Client: The target is the iron-sulfur cluster assembly protein CyaY from Gammaproteobacteria.

Target sequence: MSLSNSQFHDLVDTTQINLEDIIDNSDVDIDIENSAGILTLTFENQHQLILSRQEPLKQLWLADRTGGFHFDYDSSQTAWYCAGTEQTLGQMLSDILLAHTQHNFDLSSL

Starting antibody Fv, numbered sequentially along each chain: VH: EVQLQQSGAELVRPGASVKLSCTASGFTYTSRYMHWVKQRPEQGLEWIGRIDLSDGSARYAPKFQDKATITADTSSNTAYLQLSSLTSEDTAVYYCTRGPWVPNDKFAYWGQGTTLTVSS VL: DIQMTQTTSSLSASLGDRVTISCRASQDISIDLNWYQQKPDGTVKLLIYYASNLESGVPSRFSGSGSGTDYSLTISNLEQEDIATYFCQQTYTAFRTFGGGTKLEIK

In silico complex, binder last:
Amino acid sequence: MSLSNSQFHDLVDTTQINLEDIIDNSDVDIDIENSAGILTLTFENQHQLILSRQEPLKQLWLADRTGGFHFDYDSSQTAWYCAGTEQTLGQMLSDILLAHTQHNFDLSSL
Amino acid sequence: EVQLQQSGAELVRPGASVKLSCTASGFTYTSRYMHWVKQRPEQGLEWIGRIDLSDGSARYAPKFQDKATITADTSSNTAYLQLSSLTSEDTAVYYCTRGPWVPNDKFAYWGQGTTLTVSS
Amino acid sequence: DIQMTQTTSSLSASLGDRVTISCRASQDISIDLNWYQQKPDGTVKLLIYYASNLESGVPSRFSGSGSGTDYSLTISNLEQEDIATYFCQQTYTAFRTFGGGTKLEIK
């Protein structure tokens, strides 16, 4: 089942808002910028994590200084999924945020 | 210094088993996965499988499902590849490889390779 | 399983040449394709990830392109150190598969 452009953008927007809310409700100091549909997290050491969208591919992309990942929406899991690593976006982000902040985030709702 | 150090060359007889090792050192972050790759003489690279270092679970390419067992010892940052019921088809160089850090899983770092010779 | 096909198994070129190595996937793999270089001594190095991204430390004369099923690696201004076998690899699924390799020789 393919996503329309509108459905794709709604899913990405919801994902970004949920991530922002989780981080904002924590006591962890992460700078968040959402501009033109691109969500950027900046950590205390100035490293960045970028969550962007690729409409033609219907993919959500996550990137940092060492590489990137792309996610397809898996409706059976109700989650963004990277088949190459067999991880959801929430699983991957929890690992990344733990490494940068030493804080365990529950990102299973993404 | 970042490296993946593999165990030394092995010469074994058909029907035996062998266990190869790969130890990671110098990495700032742990990787989630360690992968094993086979290369026979005159052939290309073949992915054998990988282990999830966080929980010890492994996945295998179908052709290696009954040949290979991948395990890890997280306390020593070492992954293992066990090959059973060896035949001449198992004569190859075996590589371990991993990404730069969790969660990145591109094969950016490679061990030096372990040569396995199965000879009757 | 996803088959990766490199139809050219061997390629000869002169120093300074521009060479292109092709790779085809048996199904659409988005852009989940990496390129590796294996030197004659067996050393393997990642060159390109996600079809077109240059790995840190790799010379800019290497570039990748493609999406879907058809991909290519281009080496501009060929140098002696580029003598190697080049493998494509899909990362679209957890079950990684490599192309058969393209051996590059200097004539």

Consultant: All structures and binding outcomes here are computed predictions, not measurements.

Client: Where does a mutant with heavy-chain R50K and light-chain Y49D stand relative to the starting design?

Consultant: Behind it, by prediction. Heavy-chain Arg50 in CDR-H2 forms a salt bridge with target Glu86, and light-chain Tyr49, in the framework, rests on target Gly67. The mutant has no reliable pose, so either the altered cation or the lost ring could be responsible.

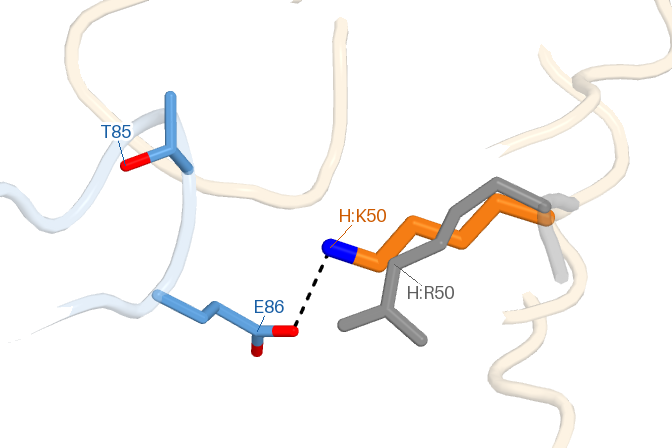
Heavy-chain R50K beside target Thr85 and Glu86, with the old side chain gray, the new one orange and target residues blue. In every panel, a dashed line is a polar contact in that particular model; the text goes by what most predictions agree on, which may be fewer bonds.

Client: In what direction, if any, would heavy-chain Y33S and W101G move binding?

Consultant: Sharply downward, the model says. Tyr33 in CDR-H1 packs against target Thr85 and hydrogen-bonds to its backbone. Trp101 in CDR-H3 hydrogen-bonds to target Thr66 and lies against Ala99 and His100. Removing both rings probably strips away too much contact surface, and no dependable pose remains.

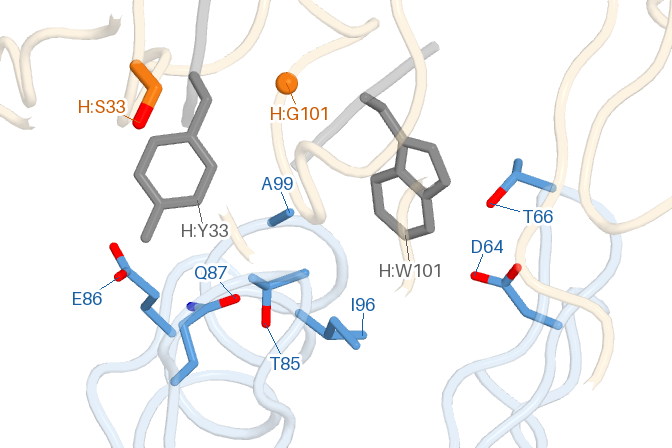
Heavy-chain W101G and Y33S with target residues including Thr66, Thr85 and Ala99.

Client: With heavy-chain P103R and light-chain R96K, would the complex be more or less stable?

Consultant: More stable in the prediction, so this becomes the current lead. Pro103 in CDR-H3 sits against target Phe69, Met92 and Ile96. Arginine keeps the Phe69 contact and adds a salt bridge to Asp64 and a hydrogen bond to Thr66, plausibly because its long chain ends in a charged group. Lys96 in CDR-L3 preserves the hydrogen bond to the target's Gly84 backbone, while light-chain Tyr49 leaves Gly67. The credit belongs to the pair.

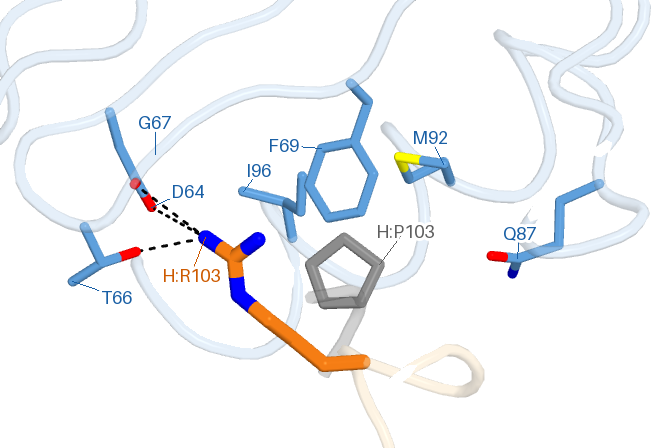
Heavy-chain P103R among target Asp64, Thr66, Phe69, Met92 and Ile96.

Client: Is light-chain S30I a gain-of-affinity substitution?

Consultant: Yes, predicted affinity improves, and it joins the current lead. Ser30 in CDR-L1 only grazes target Trp61 and His70, whereas isoleucine packs against both. A larger nonpolar side chain likely suits those ring faces. Heavy-chain Val102 also gains contact with target Ile96.

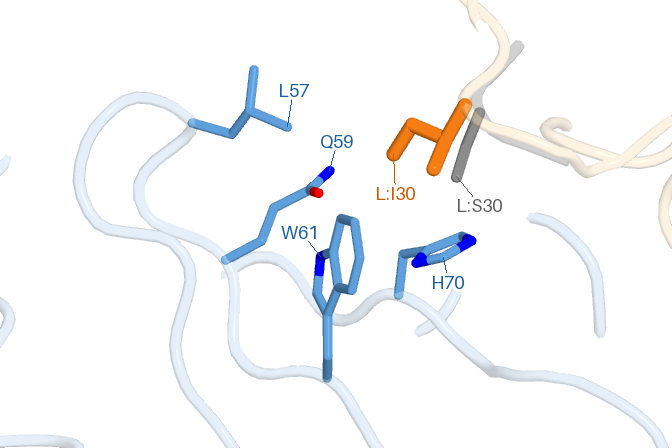
Light-chain S30I near target Leu57, Gln59, Trp61 and His70.

Client: My colleague thinks heavy-chain R59E binds more poorly than the current lead. Is that true?

Consultant: The prediction agrees, by a wide margin. Arg59 in CDR-H2 lies along target Glu86 and forms a salt bridge with it. Glutamate would set one negative charge against another, which probably explains why the mutant finds no trustworthy pose.

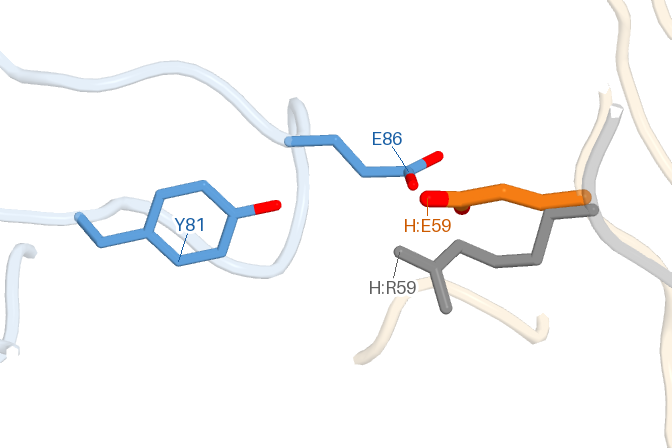
Heavy-chain R59E, laid onto the earlier design's pose, with target Tyr81 and Glu86.

Client: Are heavy-chain R32S and light-chain D32G a help, a hindrance or neither?

Consultant: A large hindrance to modelled binding. Heavy-chain Arg32 in CDR-H1 merely brushes target Gln87 and Gln91, while light-chain Asp32 in CDR-L1 hydrogen-bonds to target His70. Neither replacement holds a lasting contact. The lost histidine bond is the more obvious suspect, though it is not tested alone.

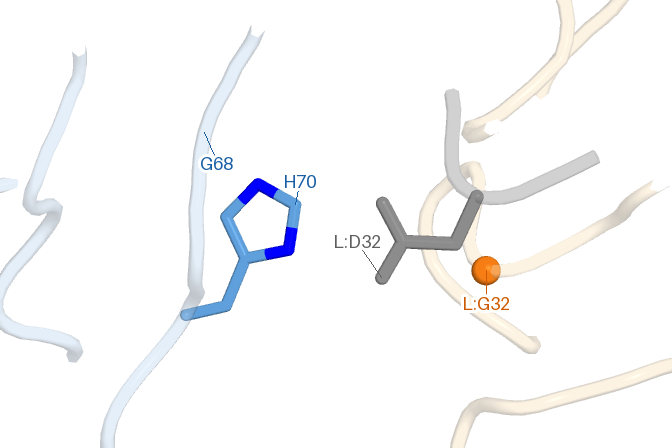
Light-chain D32G with target Gly68 and His70.

Client: Where do heavy-chain Y33E and D105A leave us against the current lead?

Consultant: Far behind in predicted binding. Tyr33 now packs on target Glu86 and hydrogen-bonds to its backbone, and Asp105 in CDR-H3 rests against target Thr85. The mutant's placement is too uncertain to read contacts from. An acid in place of the ring could repel Glu86, and alanine offers Thr85 less surface.

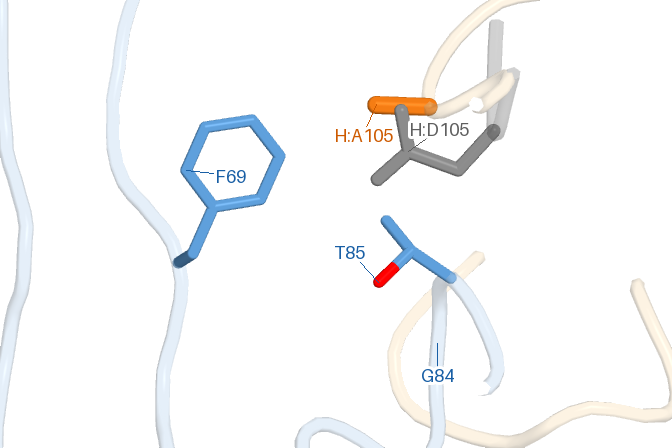
Heavy-chain D105A, laid onto the earlier design's pose, with target Phe69, Gly84 and Thr85.

Client: Which way would heavy-chain S54E and light-chain Y50P move binding?

Consultant: Upward, as computed, and both enter the current lead. Heavy-chain position 54 in CDR-H2 has no persistent target contact as either residue. Light-chain Tyr50 in CDR-L2 covers target Gly67 and Gly68 and hydrogen-bonds to the Gly68 backbone, while proline keeps only the Gly67 contact. The contacts do not explain this gain.

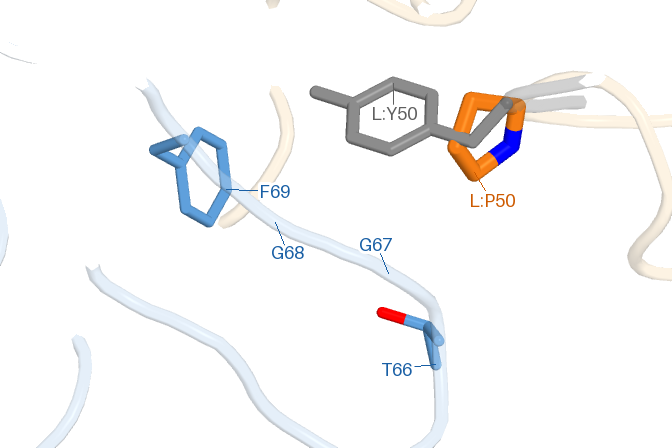
Light-chain Y50P beside target Thr66, Gly67, Gly68 and Phe69.

Client: Would heavy-chain Y33W and light-chain Y92P make the complex more or less stable?

Consultant: Much less stable, the model predicts. Trp33 keeps the contact with target Glu86 and adds Thr85. Tyr92 in CDR-L3 hydrogen-bonds to target Gln59 and packs on His70, but proline retains only the backbone-to-backbone bond with Gly84. Light-chain Ile30 gains target Leu57, while light-chain Pro50 and Asn53 lose Gly67 and Thr66. Losing the tyrosine side chain plausibly hurts, although the bulkier tryptophan may too.

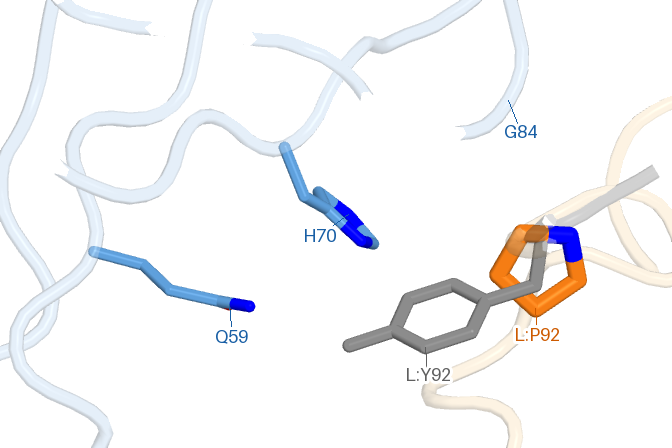
Light-chain Y92P with target Gln59, His70 and Gly84.

Client: Do light-chain Y49W and N53K bring a gain in affinity?

Consultant: No, they reduce predicted affinity. Tyrosine and tryptophan at 49 both pack on target Thr66. Lys53 in CDR-L2 touches Thr66 as asparagine does, but its hydrogen bond moves from that residue's backbone to Arg65's, and light-chain Pro50 loses Gly67. Larger side chains may fit this target loop less well, and lysine brings positive charge near an arginine.

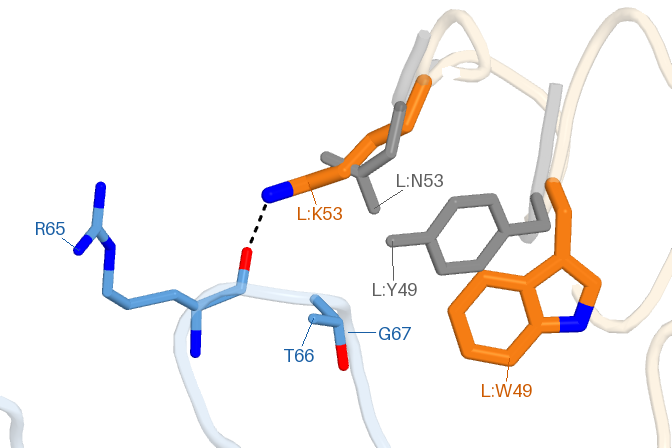
Light-chain N53K and Y49W beside target Arg65, Thr66 and Gly67.

Client: Is my colleague correct that heavy-chain R59Q with D105S binds more poorly than the current lead?

Consultant: Yes, far more poorly in the model. Gln59 loses the salt bridge and hardly reaches target Glu86. Ser105 gives up the packing on target Thr85 and just skims Gly84. Heavy-chain Trp101 also trades target Leu98 for Ile96. Together with R59E, this suggests that position 59 needs its positive charge, though Ser105 may share the blame.

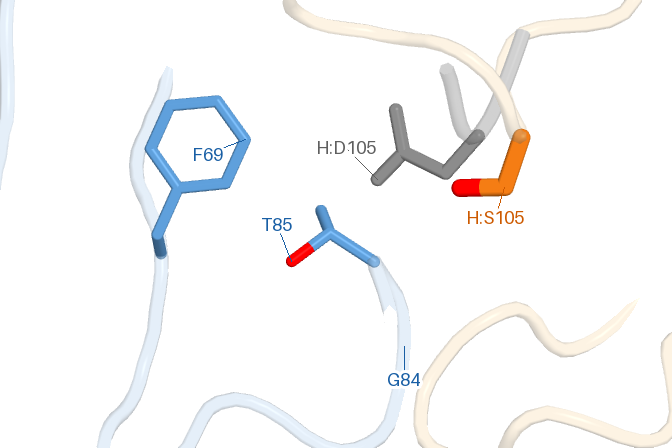
Heavy-chain D105S near target Phe69, Gly84 and Thr85.

Client: What is your verdict on heavy-chain Y33F with light-chain Y49F?

Consultant: A predicted help, and both carry into the current lead. Each removes a hydroxyl and keeps the ring. Phe33 still packs on target Glu86, while Phe49 only lightly touches Thr66. Heavy-chain Arg103 gains a hydrogen bond to the target's Gly68 backbone, as light-chain Pro50 and Asn53 release Gly67 and Thr66. Both hydroxyls seem dispensable, but the contacts give no clear reason for the gain.

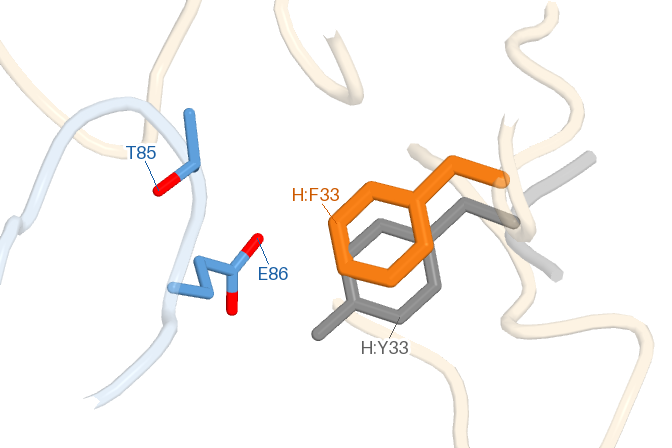
Heavy-chain Y33F beside target Thr85 and Glu86.

Client: Where does heavy-chain D105N stand relative to the current lead?

Consultant: Behind it in the computed ranking. Asparagine packs on target Thr85 just as aspartate does. Heavy-chain Arg103 exchanges its bond with the Gly68 backbone for a salt bridge to target Asp64 and a hydrogen bond to Thr66, and light-chain Asn53 regains the Thr66 backbone. Added bonds need not mean a better design. The aspartate's charge may help organize CDR-H3.

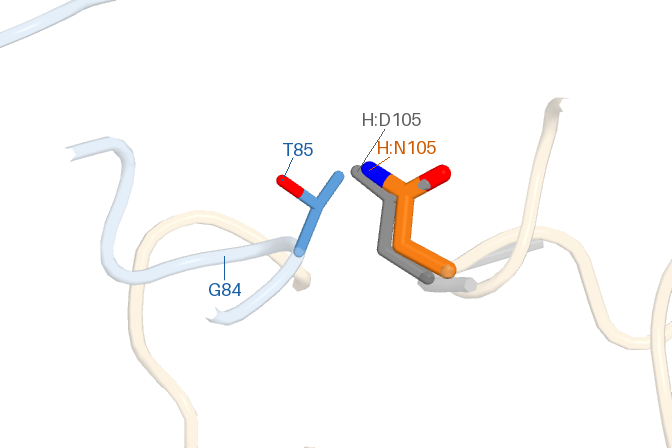
Heavy-chain D105N with target Gly84 and Thr85.

Client: In what direction would heavy-chain T30P move binding?

Consultant: Downward, by prediction. Neither threonine nor proline at this CDR-H1 position stays in touch with the target, yet heavy-chain Arg103 loses its bond to the target's Gly68 backbone. The effect looks indirect, perhaps because proline constrains the loop's shape.

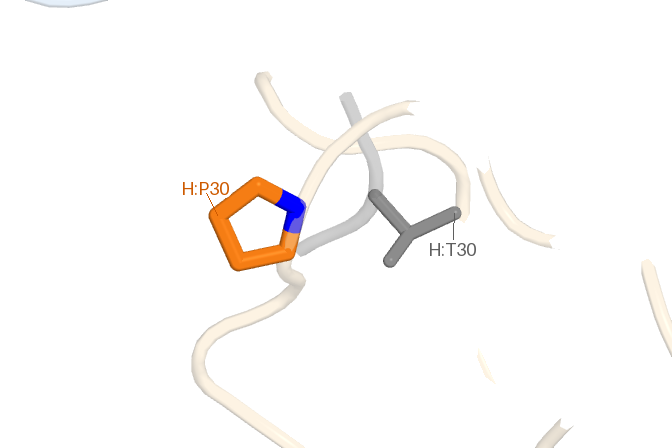
Heavy-chain T30P, with the old binder laid onto the new pose and no target residue close enough to be drawn.

Client: If light-chain I30M and Y92H went in, would the complex be more or less stable?

Consultant: Less stable, as modelled. Met30 keeps target His70 and reaches Leu57 and Gln59, but abandons Trp61. His92 preserves the backbone bond to target Gly84 while losing the tyrosine's hydrogen bond to Gln59 and its packing on His70. Both substitutions give up contact with a target ring, so either could account for the decline.

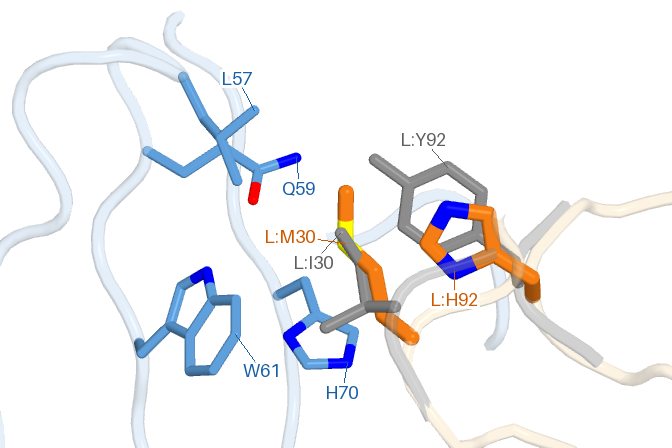
Light-chain I30M and Y92H with target Leu57, Gln59, Trp61 and His70.

Client: Is heavy-chain A58T with D105N a gain-of-affinity pair?

Consultant: No, expected affinity falls. Position 58 in CDR-H2 makes no steady contact before or after. Asn105 touches target Gly84 as well as Thr85, so lost packing is not the explanation. Since D105N also falls behind alone, it is the likelier cause.

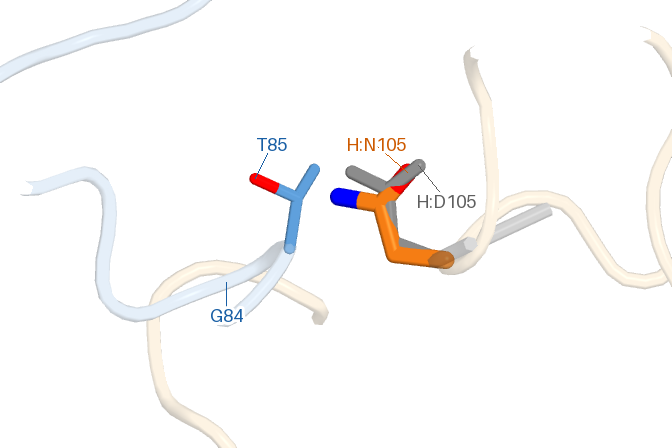
Heavy-chain D105N near target Gly84 and Thr85.

Client: My colleague expects heavy-chain N104S with light-chain T93S to bind more poorly than the current lead. Do you?

Consultant: Yes, predicted binding is much weaker. Asn104 in CDR-H3 packs on target Thr85 and hydrogen-bonds to its backbone, and the shorter serine loses both. Light-chain position 93 in CDR-L3 grazes target Ala83 and Gly84 either way. The pose shifts: heavy-chain Phe33 and Arg59 stop packing on Glu86 and Val102 leaves Ile96, while Tyr29 meets Ala99 and Trp101 meets Thr66 and Phe69. Asn104 may therefore be an anchor, though it is not changed alone.

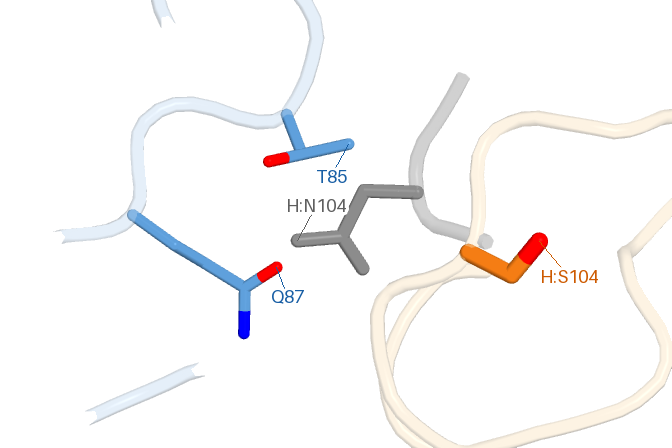
Heavy-chain N104S with target Thr85 and Gln87.

Client: Which design is best overall?

Consultant: The one carrying heavy-chain Y33F, S54E and P103R with light-chain S30I, Y49F, Y50P and R96K. It is predicted to bind far better than the start, with a confidently modelled interface.

Final sequence: VH: EVQLQQSGAELVRPGASVKLSCTASGFTYTSRFMHWVKQRPEQGLEWIGRIDLEDGSARYAPKFQDKATITADTSSNTAYLQLSSLTSEDTAVYYCTRGPWVRNDKFAYWGQGTTLTVSS VL: DIQMTQTTSSLSASLGDRVTISCRASQDIIIDLNWYQQKPDGTVKLLIFPASNLESGVPSRFSGSGSGTDYSLTISNLEQEDIATYFCQQTYTAFKTFGGGTKLEIK

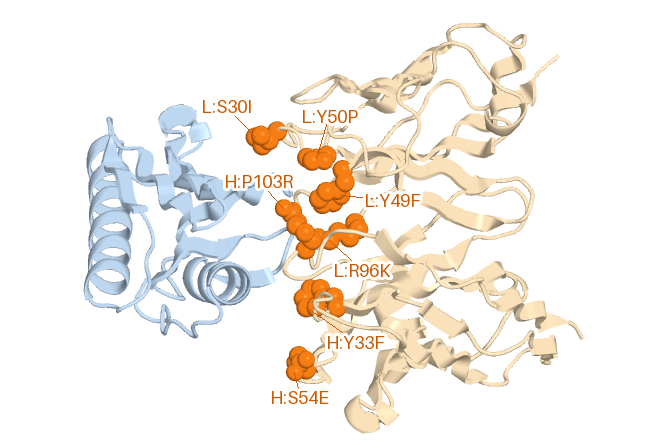
The whole final complex, with the target pale blue, the binder pale orange and side chains that differ from the start as orange spheres.

Client: What does this target want from a binder?

Consultant: The predictions favor positive charge around target Glu86, supplied by heavy-chain Arg50 and Arg59, with a modest aromatic ring such as Phe33 alongside. The neighboring target loop, Ala83 to Thr85, offers backbone hydrogen bonds to light-chain Tyr92, Ala94 and Lys96 and heavy-chain Asn104, while heavy-chain Asp105 packs on Thr85.

Around target Gln59, Trp61 and His70, they favor a branched nonpolar residue at light-chain 30, with Tyr92 and Asp32 providing hydrogen bonds. In CDR-H3, Val102 covers the hydrophobic patch of target Phe69, Met92 and Ile96, Trp101 meets Asp95, and Arg103 lies on Phe69 and bonds to the Gly68 backbone.

The clearest things to avoid are an acid at heavy-chain 59, asparagine for heavy-chain Asp105 and proline at heavy-chain 30. On the weaker evidence of paired substitutions, the predictions also disfavor shrinking heavy-chain Trp101 or Asn104, replacing light-chain Asp32 or Tyr92, and adding bulk beside target Arg65 and Thr66.